The target was CutA, a divalent-cation tolerance protein from Waterburya agarophytonicola, and the binder was an antibody Fv made of a heavy and a light variable domain.

Target sequence: MVTVSSESEGKKIAHTLLTEKLAACINMNVIDSFYTWSEKINCDREWQLTIKTRFSLFPQLAEQIKLLHSYDVPEIIALPMLAGSSAYLNWIGENTQEN

Starting design: VH: QVQLVQSGAEVKKPGSSVKVSCKASGGKVQYLAVGWVRQAPGQGLEWVGSVLANLDIINYARKFQGRVTITADKSSNIAYMELTSLRFEDTAVYYCARNLILYDDNLNPATHATLVVWGQGTTVTVSS VL: QSALTQPPSASGSPGQSVTISCTGTYNDVGDLKYVSWYQQHAGKVPKLMIFEVIKRPSGVPDRFSGSKSGNTASLTVSGLQAEDEADYYCSSLGSDGNTAVFGGGTKLTVL

Structure prediction before any mutation:
Amino acid sequence: MVTVSSESEGKKIAHTLLTEKLAACINMNVIDSFYTWSEKINCDREWQLTIKTRFSLFPQLAEQIKLLHSYDVPEIIALPMLAGSSAYLNWIGENTQEN
Amino acid sequence: QVQLVQSGAEVKKPGSSVKVSCKASGGKVQYLAVGWVRQAPGQGLEWVGSVLANLDIINYARKFQGRVTITADKSSNIAYMELTSLRFEDTAVYYCARNLILYDDNLNPATHATLVVWGQGTTVTVSS
Amino acid sequence: QSALTQPPSASGSPGQSVTISCTGTYNDVGDLKYVSWYQQHAGKVPKLMIFEVIKRPSGVPDRFSGSKSGNTASLTVSGLQAEDEADYYCSSLGSDGNTAVFGGGTKLTVL
């Protein structure tokens, strides 16, 4: 999962990752982010990318996002997919680079 | 992290050909945009061409059109640049580099503009 | 015959700022939205410093900044340090969008 500051940035990142076969599918949602900064609770509108891909691609994926992202320290985290339908998991494999 | 390791130095005669290899690790060459840049002794950087193999996008600088062939071999994960009919002025260090594929606000791609990871360079010397 | 013109040299004292220009012709280079800047120390491989006019890759100090105005892009190095002494190249897309071009390079000297 990756959080970006604008819809335009999210679309550009998604297109690059799909073109390079680092991701099979990317969902984008608008979110409100709440966090403490300088001893104050802040709220920002952001866009969250949910990137469906192979775990083995995470190092390469993270490197690309760092190049494309406007933040110096972007939120880039991986979550394990505990289960999925066989057809969907196969489709992810077919649409991403193999190691 | 993507890394690019190039073949060793070459000494060639005028009129012959050279084929420089660029082995990728940490990424698949068929999905990387690979550019080629040369630098003659004491001179600036000169763009030679690029390949994005999975989309069949191959482009050459006009100066090299007809003499250069840039390819990517997915089985070995190696990109190649072959330059034929070598001249003394082709003496240079030849770099491969990974292009960052960028999209604009209209989602049009730019595949040639940004070289983010560079190989170590291959010295090609053309002498008789 | 580069479509991008750079001054052949630039200089500054430690702690000062220096700006290197990269000028394209409107008809030869098109829109300068994909300008990149590369640093090359003597005998070393080039390193990407700035791309898309203003963006810094991770690990590049924030004293390196980019801008553009009209058909001129600029690299500014603030807080100049001895290790900034190198050759600097700009690059952009060619006007046809199918090629790339480099500027002639600028030798930056730290006095």
């Amino acid at each position: 999962m990756v959080t970006v500051s604008s819809e335009s940035e999210g679309k550009k990142i998604a297109h690059t990752l799909l073109t390079e076969k680092l991701a099979a599918c990317i969902n984008m949602n608008v979110i409100d982010s709440f966090y403490t900064w300088s001893e104050k609770i802040n709220c920002d509108r952001e866009w969250q990318l949910t990137i469906k891909t192979r775990f083995s691609l995470f190092p390469q994926l993270a490197e690309q996002i760092k190049l494309l992202h406007s933040y110096d320290v972007p939120e880039i985290i991986a979550l394990p997919m505990l289960a999925g339908s066989s057809a969907y998991l196969n489709w992810i494999g077919e649409n991403t680079q193999e190691n | 992290q993507v890394q690019l390791v190039q073949s060793g130095a070459e000494v060639k005669k005028p009129g012959s050909s050279v084929k420089v290899s660029c082995k990728a690790s940490g990424g698949k060459v068929q999905y990387l945009a690979v550019g080629w840049v040369r630098q003659a002794p004491g001179q600036g950087l000169e763009w030679v061409g690029s390949v994005l193999a999975n989309l069949d996008i191959i482009n050459y600088a006009r100066k090299f059109q007809g003499r250069v062939t840039i390819t990517a071999d997915k089985s070995s994960n190696i990109a190649y640049m072959e330059l034929t009919s070598l001249r003394f002025e082709d003496t240079a260090v030849y770099y491969c580099a990974r292009n960052l594929i960028l999209y604009d606000d209209n989602l049009n791609p730019a595949t040639h503009a940004t070289l983010v990871v560079w190989g170590q360079g291959t010295t090609v010397t053309v002498s008789s | 015959q580069s479509a991008l013109t750079q001054p052949p040299s630039a200089s500054g004292s430690p702690g000062q700022s220096v700006t290197i220009s990269c000028t394209g012709t409107y008809n030869d280079v098109g829109d300068l939205k994909y300008v990149s800047w590369y640093q090359q120390h003597a005998g070393k491989v080039p390193k990407l410093m700035i791309f898309e006019v203003i963006k810094r890759p991770s690990g590049v100090p924030d004293r390196f900044s980019g801008s553009k105005s009209g058909n001129t892009a600029s690299l500014t190095v603030s807080g100049l340090q001895a290790e900034d002494e190198a050759d600097y190249y700009c690059s952009s897309l060619g006007s046809d969008g199918n090629t790339a071009v480099f500027g002639g390079g600028t030798k930056l000297t730290v006095l």

The site was largely helical. One stretch of the target ran from S8 to E20 and led into a loop bearing K21 and L22, another ran from L57 to L68, and Q97 lay near the end of the chain. Numbering is sequential along each chain and follows no antibody scheme. Binder residues are marked heavy or light, and the partners they touch are always the target's. Every structure and every statement about binding here comes from computation, with nothing measured.

The first variant was heavy Y103F with light I54T. Heavy Y103, in CDR-H3, lay against target K12, H15 and T16 and hydrogen-bonded to T19, while light I54, in CDR-L2, had no lasting contact. By the model, the variant was about as likely to bind as the starting design, which remained the running best. Phenylalanine kept the packing and lost the hydrogen bond, suggesting that the hydroxyl was dispensable. The light-chain threonine stayed clear of the target.

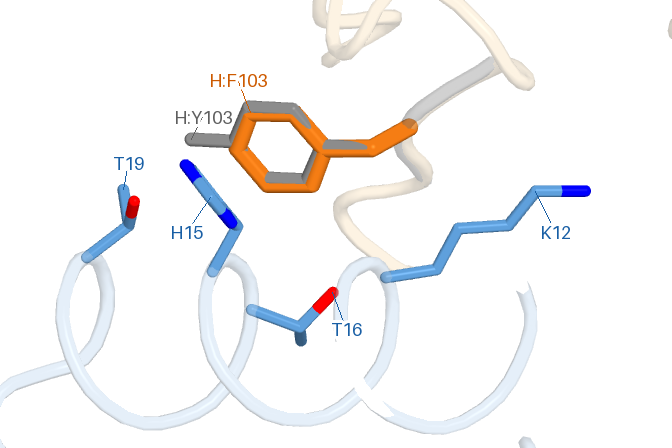
Heavy Y103F beside target K12, H15, T16 and T19, with the old side chain gray, the new one orange and target residues blue. The close-ups each come from a single predicted structure, whose polar contacts are dashed; the description keeps to bonds found in a majority of the models.

Heavy R98K/I101R/L102I/V116G altered CDR-H3. Heavy R98 formed a salt bridge with target E20 and a hydrogen bond to Q64, and heavy I101 packed against T19 and E20 while its backbone bonded to T16. Heavy L102 grazed T16 and L68, and heavy V116 rested on L67. The model judged this variant far less likely to bind and found no reliable pose. Lysine keeps arginine's charge but offers fewer hydrogen-bond donors, arginine is a long, charged substitute for isoleucine, and glycine has no side chain to pack. Any of these could have contributed.

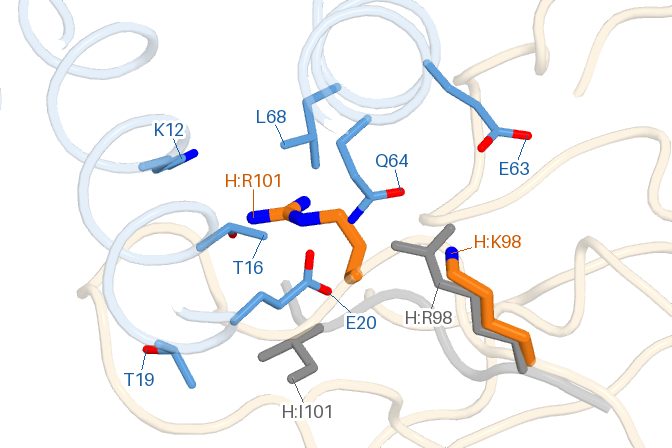
Heavy I101R and R98K on the starting pose, with target K12, T16, T19, E20, E63, Q64 and L68.

In heavy N54L/D105Q, the swaps fell on polar contacts. Heavy N54, in CDR-H2, hydrogen-bonded to the backbone of target T19, and heavy D105, in CDR-H3, bonded to S8 and paired with the charge of K12. Binding became far less likely in the model, with no dependable placement. Leucine's side chain cannot hydrogen-bond and glutamine cannot form a salt bridge, so both anchors may have been lost.

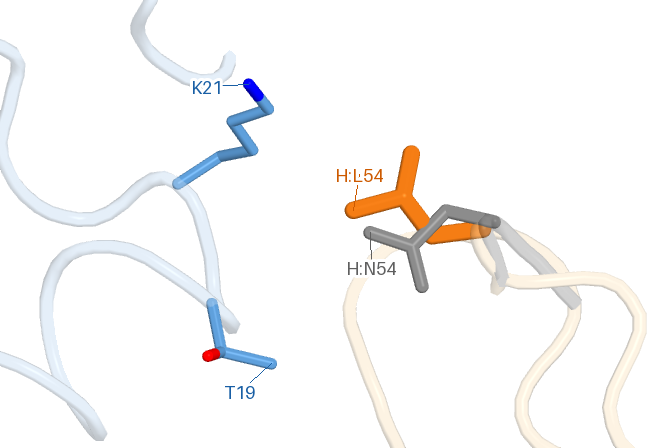
Heavy N54L on the starting pose, with target T19 and K21.

Heavy Y31I/L100A/I101A/D105I reached into CDR-H1, where heavy Y31 lay across target E20, K21 and Q97. Heavy L100 touched L68, heavy I101 met T16, T19 and E20, and heavy D105 held S8 and K12. The predicted chance of binding fell sharply, and the pose was unresolved. Smaller side chains probably left gaps in the packing, while isoleucine offered target K12 no opposing charge.

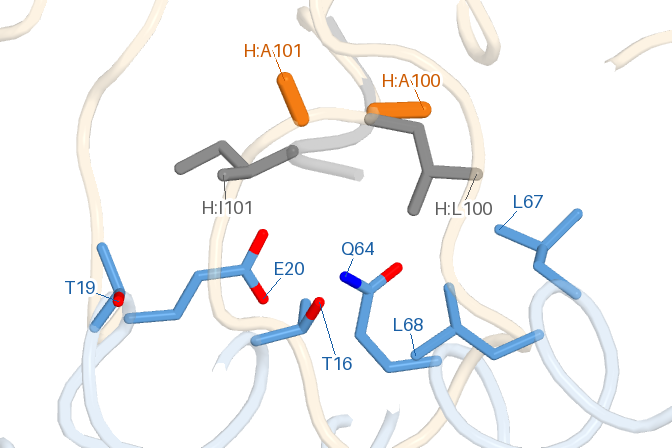
Heavy I101A and L100A on the starting pose, with target T16, T19, E20, Q64, L67 and L68.

Next came heavy N54D/R98P, replacing the asparagine that bonded to the target T19 backbone and the arginine that engaged E20 and Q64. This variant was much less likely to bind, by the model, which could not place it confidently. Aspartate lacks asparagine's donor group, and proline both removes the positive charge and constrains the backbone, possibly distorting the base of CDR-H3.

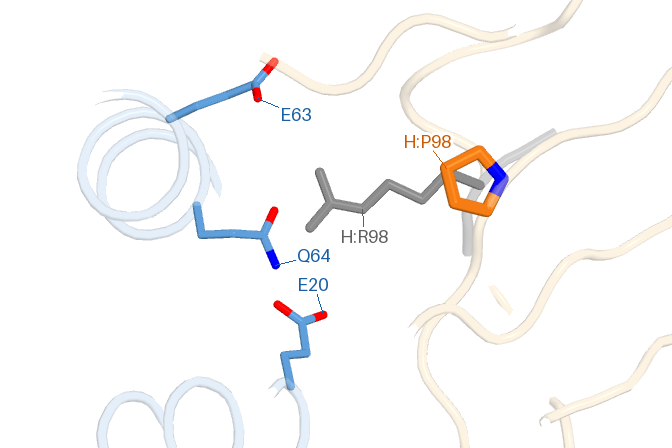
Heavy R98P on the starting pose, with target E20, E63 and Q64.

Heavy Y103I/L107R changed neighbours along one target helix, where the tyrosine contacted K12, H15, T16 and T19 and the leucine covered K11 and H15. The model rated binding far less likely and gave no trustworthy complex. Isoleucine lacks a flat ring to lay on the helix, and arginine may have been repelled by the target's lysines.

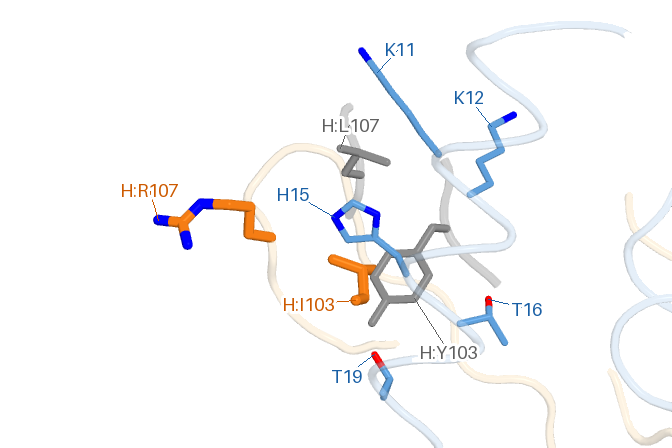
Heavy Y103I and L107R on the starting pose, with target K11, K12, H15, T16 and T19.

Heavy Y31D/Y103L exchanged the tyrosine over target E20, K21 and Q97 and the one over K12, H15, T16 and T19. A large drop in the modelled likelihood of binding followed, without a settled pose. Losing both rings was a plausible cause, and aspartate would also have brought a negative charge near target E20.

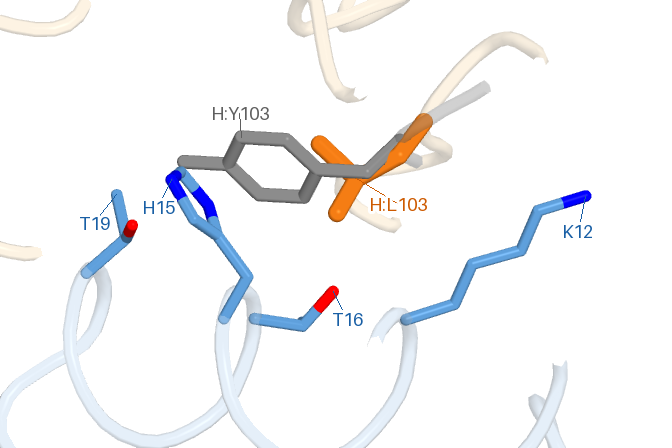
Heavy Y103L with target K12, H15, T16 and T19.

Another variant paired heavy L107W with light F51I. Heavy L107 sat against target K11 and H15, and light F51, a framework residue, only brushed L67. The model found it neither more nor less likely to bind to any clear degree, so it was not kept. Tryptophan added contact with target K12, and the isoleucine settled against L67. Heavy G26 gained a backbone hydrogen bond to Q60 and heavy L55 packed against T19, but heavy R98 lost Q64, heavy I101 lost T19 and heavy Y103 lost K12. Gains and losses appeared to cancel.

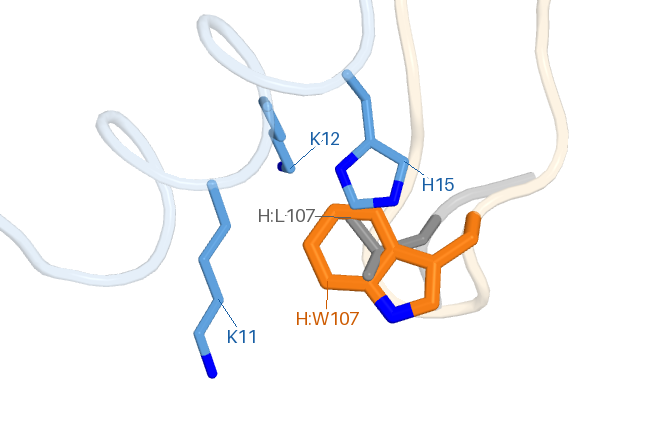
Heavy L107W with target K11, K12 and H15.

Heavy I101F/V116T replaced the isoleucine at target T16, T19 and E20 and the valine on L67. By the model, the result was far less likely to bind, and its position on the target was uncertain. Phenylalanine may have fitted the isoleucine's space poorly, and threonine put a polar group where valine had met a leucine.

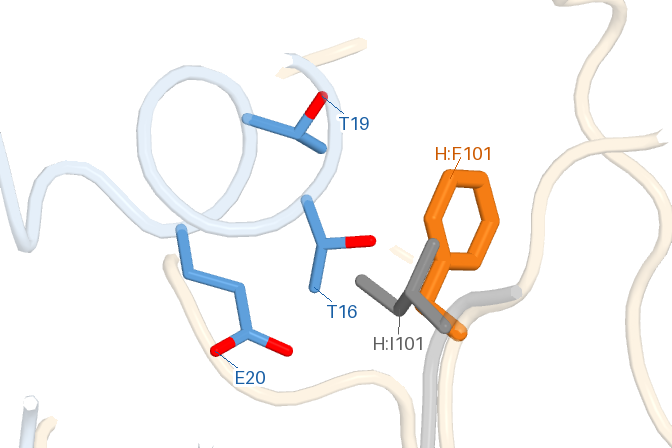
Heavy I101F with target T16, T19 and E20.

In heavy Y31M/D104S, the tyrosine had packed against target E20, K21 and Q97, whereas the CDR-H3 aspartate had hardly reached K12. Predicted binding was again much less likely, with no firm pose. Flexible methionine may have been a poor substitute for the ring, although the aspartate could have helped by shaping its loop or attracting the target's lysines.

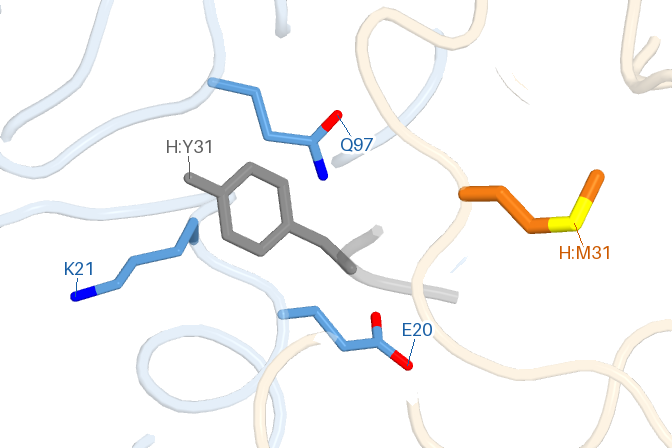
Heavy Y31M on the starting pose, with target E20, K21 and Q97.

Heavy Y31F/N54L/L55R/Y103M spanned all the heavy CDRs. The tyrosines covered target E20, K21 and Q97 and the helix from K12 to T19, heavy N54 bonded to the T19 backbone, and heavy L55 skimmed T19. The model considered the variant far less likely to bind and did not settle on a pose. Even with a ring retained at heavy 31, it gave up a hydrogen-bonding side chain and the other ring, and no single swap could be blamed.

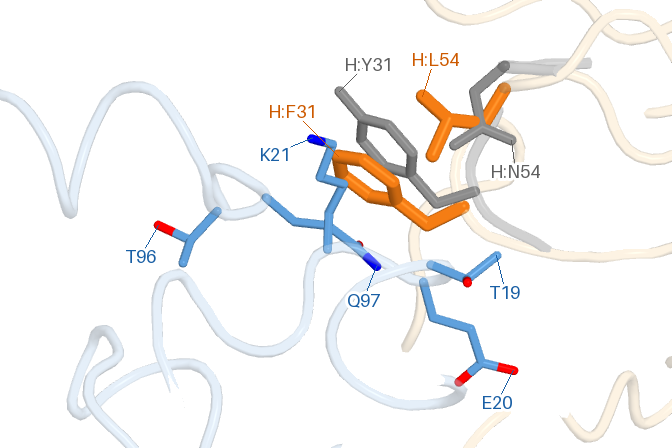
Heavy Y31F and N54L on the starting pose, with target T19, E20, K21, T96 and Q97.

Heavy Y103F/V116Y combined the earlier swap over target K12, H15, T16 and T19 with a change to the valine on L67. This variant was more likely to bind, by the model, and became the running best. Heavy F103 packed as the tyrosine had, without its bond to T19. Heavy Y116 kept the L67 contact and hydrogen-bonded to Q64, which heavy R98 released, and heavy L107 now also reached K12. Since heavy Y103F had made little difference in the first variant, the gain probably came from heavy Y116, whose ring and hydroxyl suited a leucine beside a glutamine.

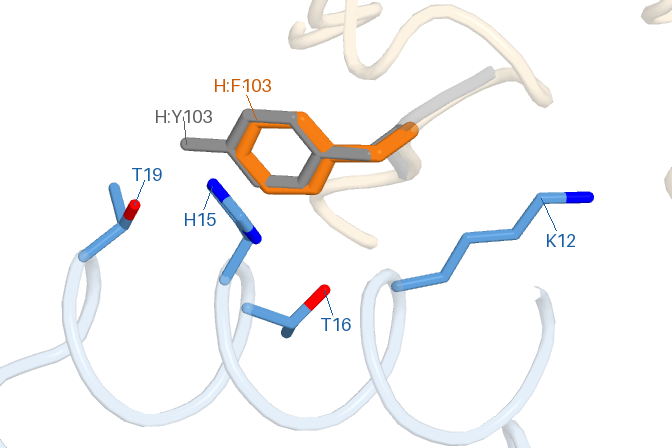
Heavy Y103F beside target K12, H15, T16 and T19.

Heavy G27L/K28S/P109I/A110I was built on that design. In CDR-H1, heavy G27 scarcely met target Q60 and Q97, and heavy K28 leaned on Q97. Heavy P109 and A110, in CDR-H3, had no persistent contact. The modelled likelihood of binding rose, and these swaps were carried forward. Heavy L27 packed against target L22, Q60 and Q97, and the backbone of heavy S28 bonded to Q97. Heavy I109 just reached T19, heavy I110 made no steady contact, and heavy D105 lost its bond to S8. Leucine filling the space beside glycine was a plausible explanation, but no swap was tested alone.

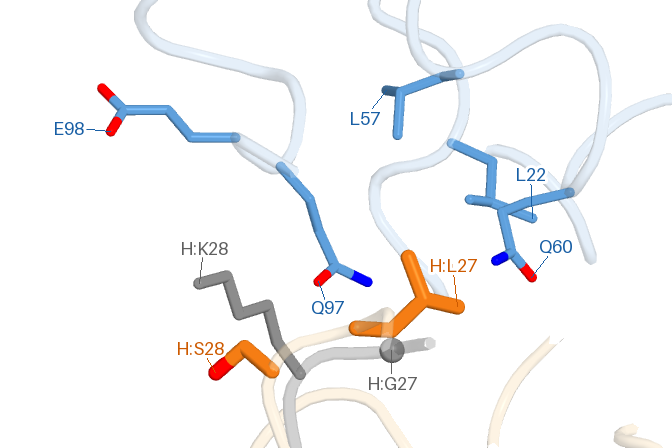
Heavy G27L and K28S with target L22, L57, Q60, Q97 and E98.

Heavy R98E/I101V/D104V was then combined with light F51G. In the running best, heavy R98 paired with target E20, heavy I101 met T16, T19 and E20, heavy D104 grazed K12, and light F51 now packed against L67. The model made binding far less likely and produced no convincing pose. Glutamate would be expected to repel target E20, while valine at heavy 101 and glycine at light 51 offered less packing surface.

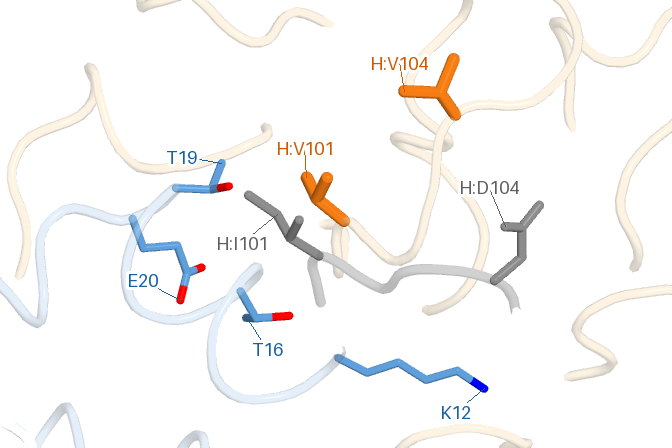
Heavy I101V and D104V on the running best's pose, with target K12, T16, T19 and E20.

Heavy Y31H/L55V changed the tyrosine on target E20, K21 and Q97 and the leucine at the edge of T19. Compared with the running best, it was far less likely to bind in the model. Histidine still touched K21 and Q97 but no longer E20, and valine brushed T19 as leucine had. The smaller ring may have covered too little, though so modest a change in contacts did not fully explain the drop.

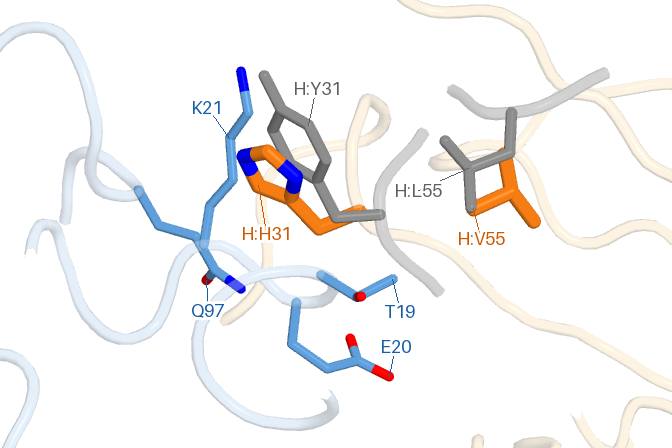
Heavy Y31H and L55V with target T19, E20, K21 and Q97.

The best design overall carried heavy G27L/K28S/Y103F/P109I/A110I/V116Y. By the model, it was far more likely to bind than the starting design, although confidence in its interface was only moderate.

Final design: VH: QVQLVQSGAEVKKPGSSVKVSCKASGLSVQYLAVGWVRQAPGQGLEWVGSVLANLDIINYARKFQGRVTITADKSSNIAYMELTSLRFEDTAVYYCARNLILFDDNLNIITHATLYVWGQGTTVTVSS VL: QSALTQPPSASGSPGQSVTISCTGTYNDVGDLKYVSWYQQHAGKVPKLMIFEVIKRPSGVPDRFSGSKSGNTASLTVSGLQAEDEADYYCSSLGSDGNTAVFGGGTKLTVL

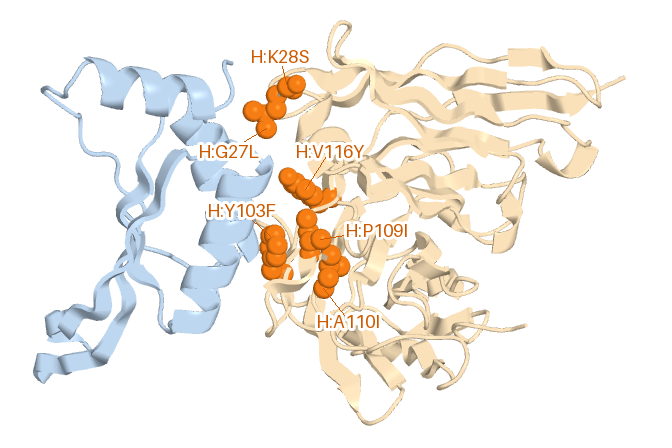
The whole final complex, with the target pale blue, the binder pale orange and side chains that differ from the start as orange spheres.

The predictions favored broad packing along the target's helices, secured by polar contacts. The stretch from target K11 to T16 suited an aromatic ring at heavy 103, with or without a hydroxyl, and leucine or tryptophan at heavy 107. Heavy D105 and R98 supplied opposite charges to target K12 and E20, while heavy I101 and N54 held the region around T19. Tyrosine was favored at heavy 31, across target E20, K21 and Q97, and at heavy 116, beside Q64 and L67. The best design also placed heavy L27 against target L22 and Q60, gathered heavy L100 and light F51 around L67, and bonded light K55 to the L68 backbone.

The predictions disfavored variants that altered the salt-bridging residues, replaced heavy Y31, N54 or I101, or removed the ring at heavy 103. Because those swaps always came with others, their individual costs remained uncertain. The designs that the model preferred kept this core and added larger side chains where glycine and valine had touched the target.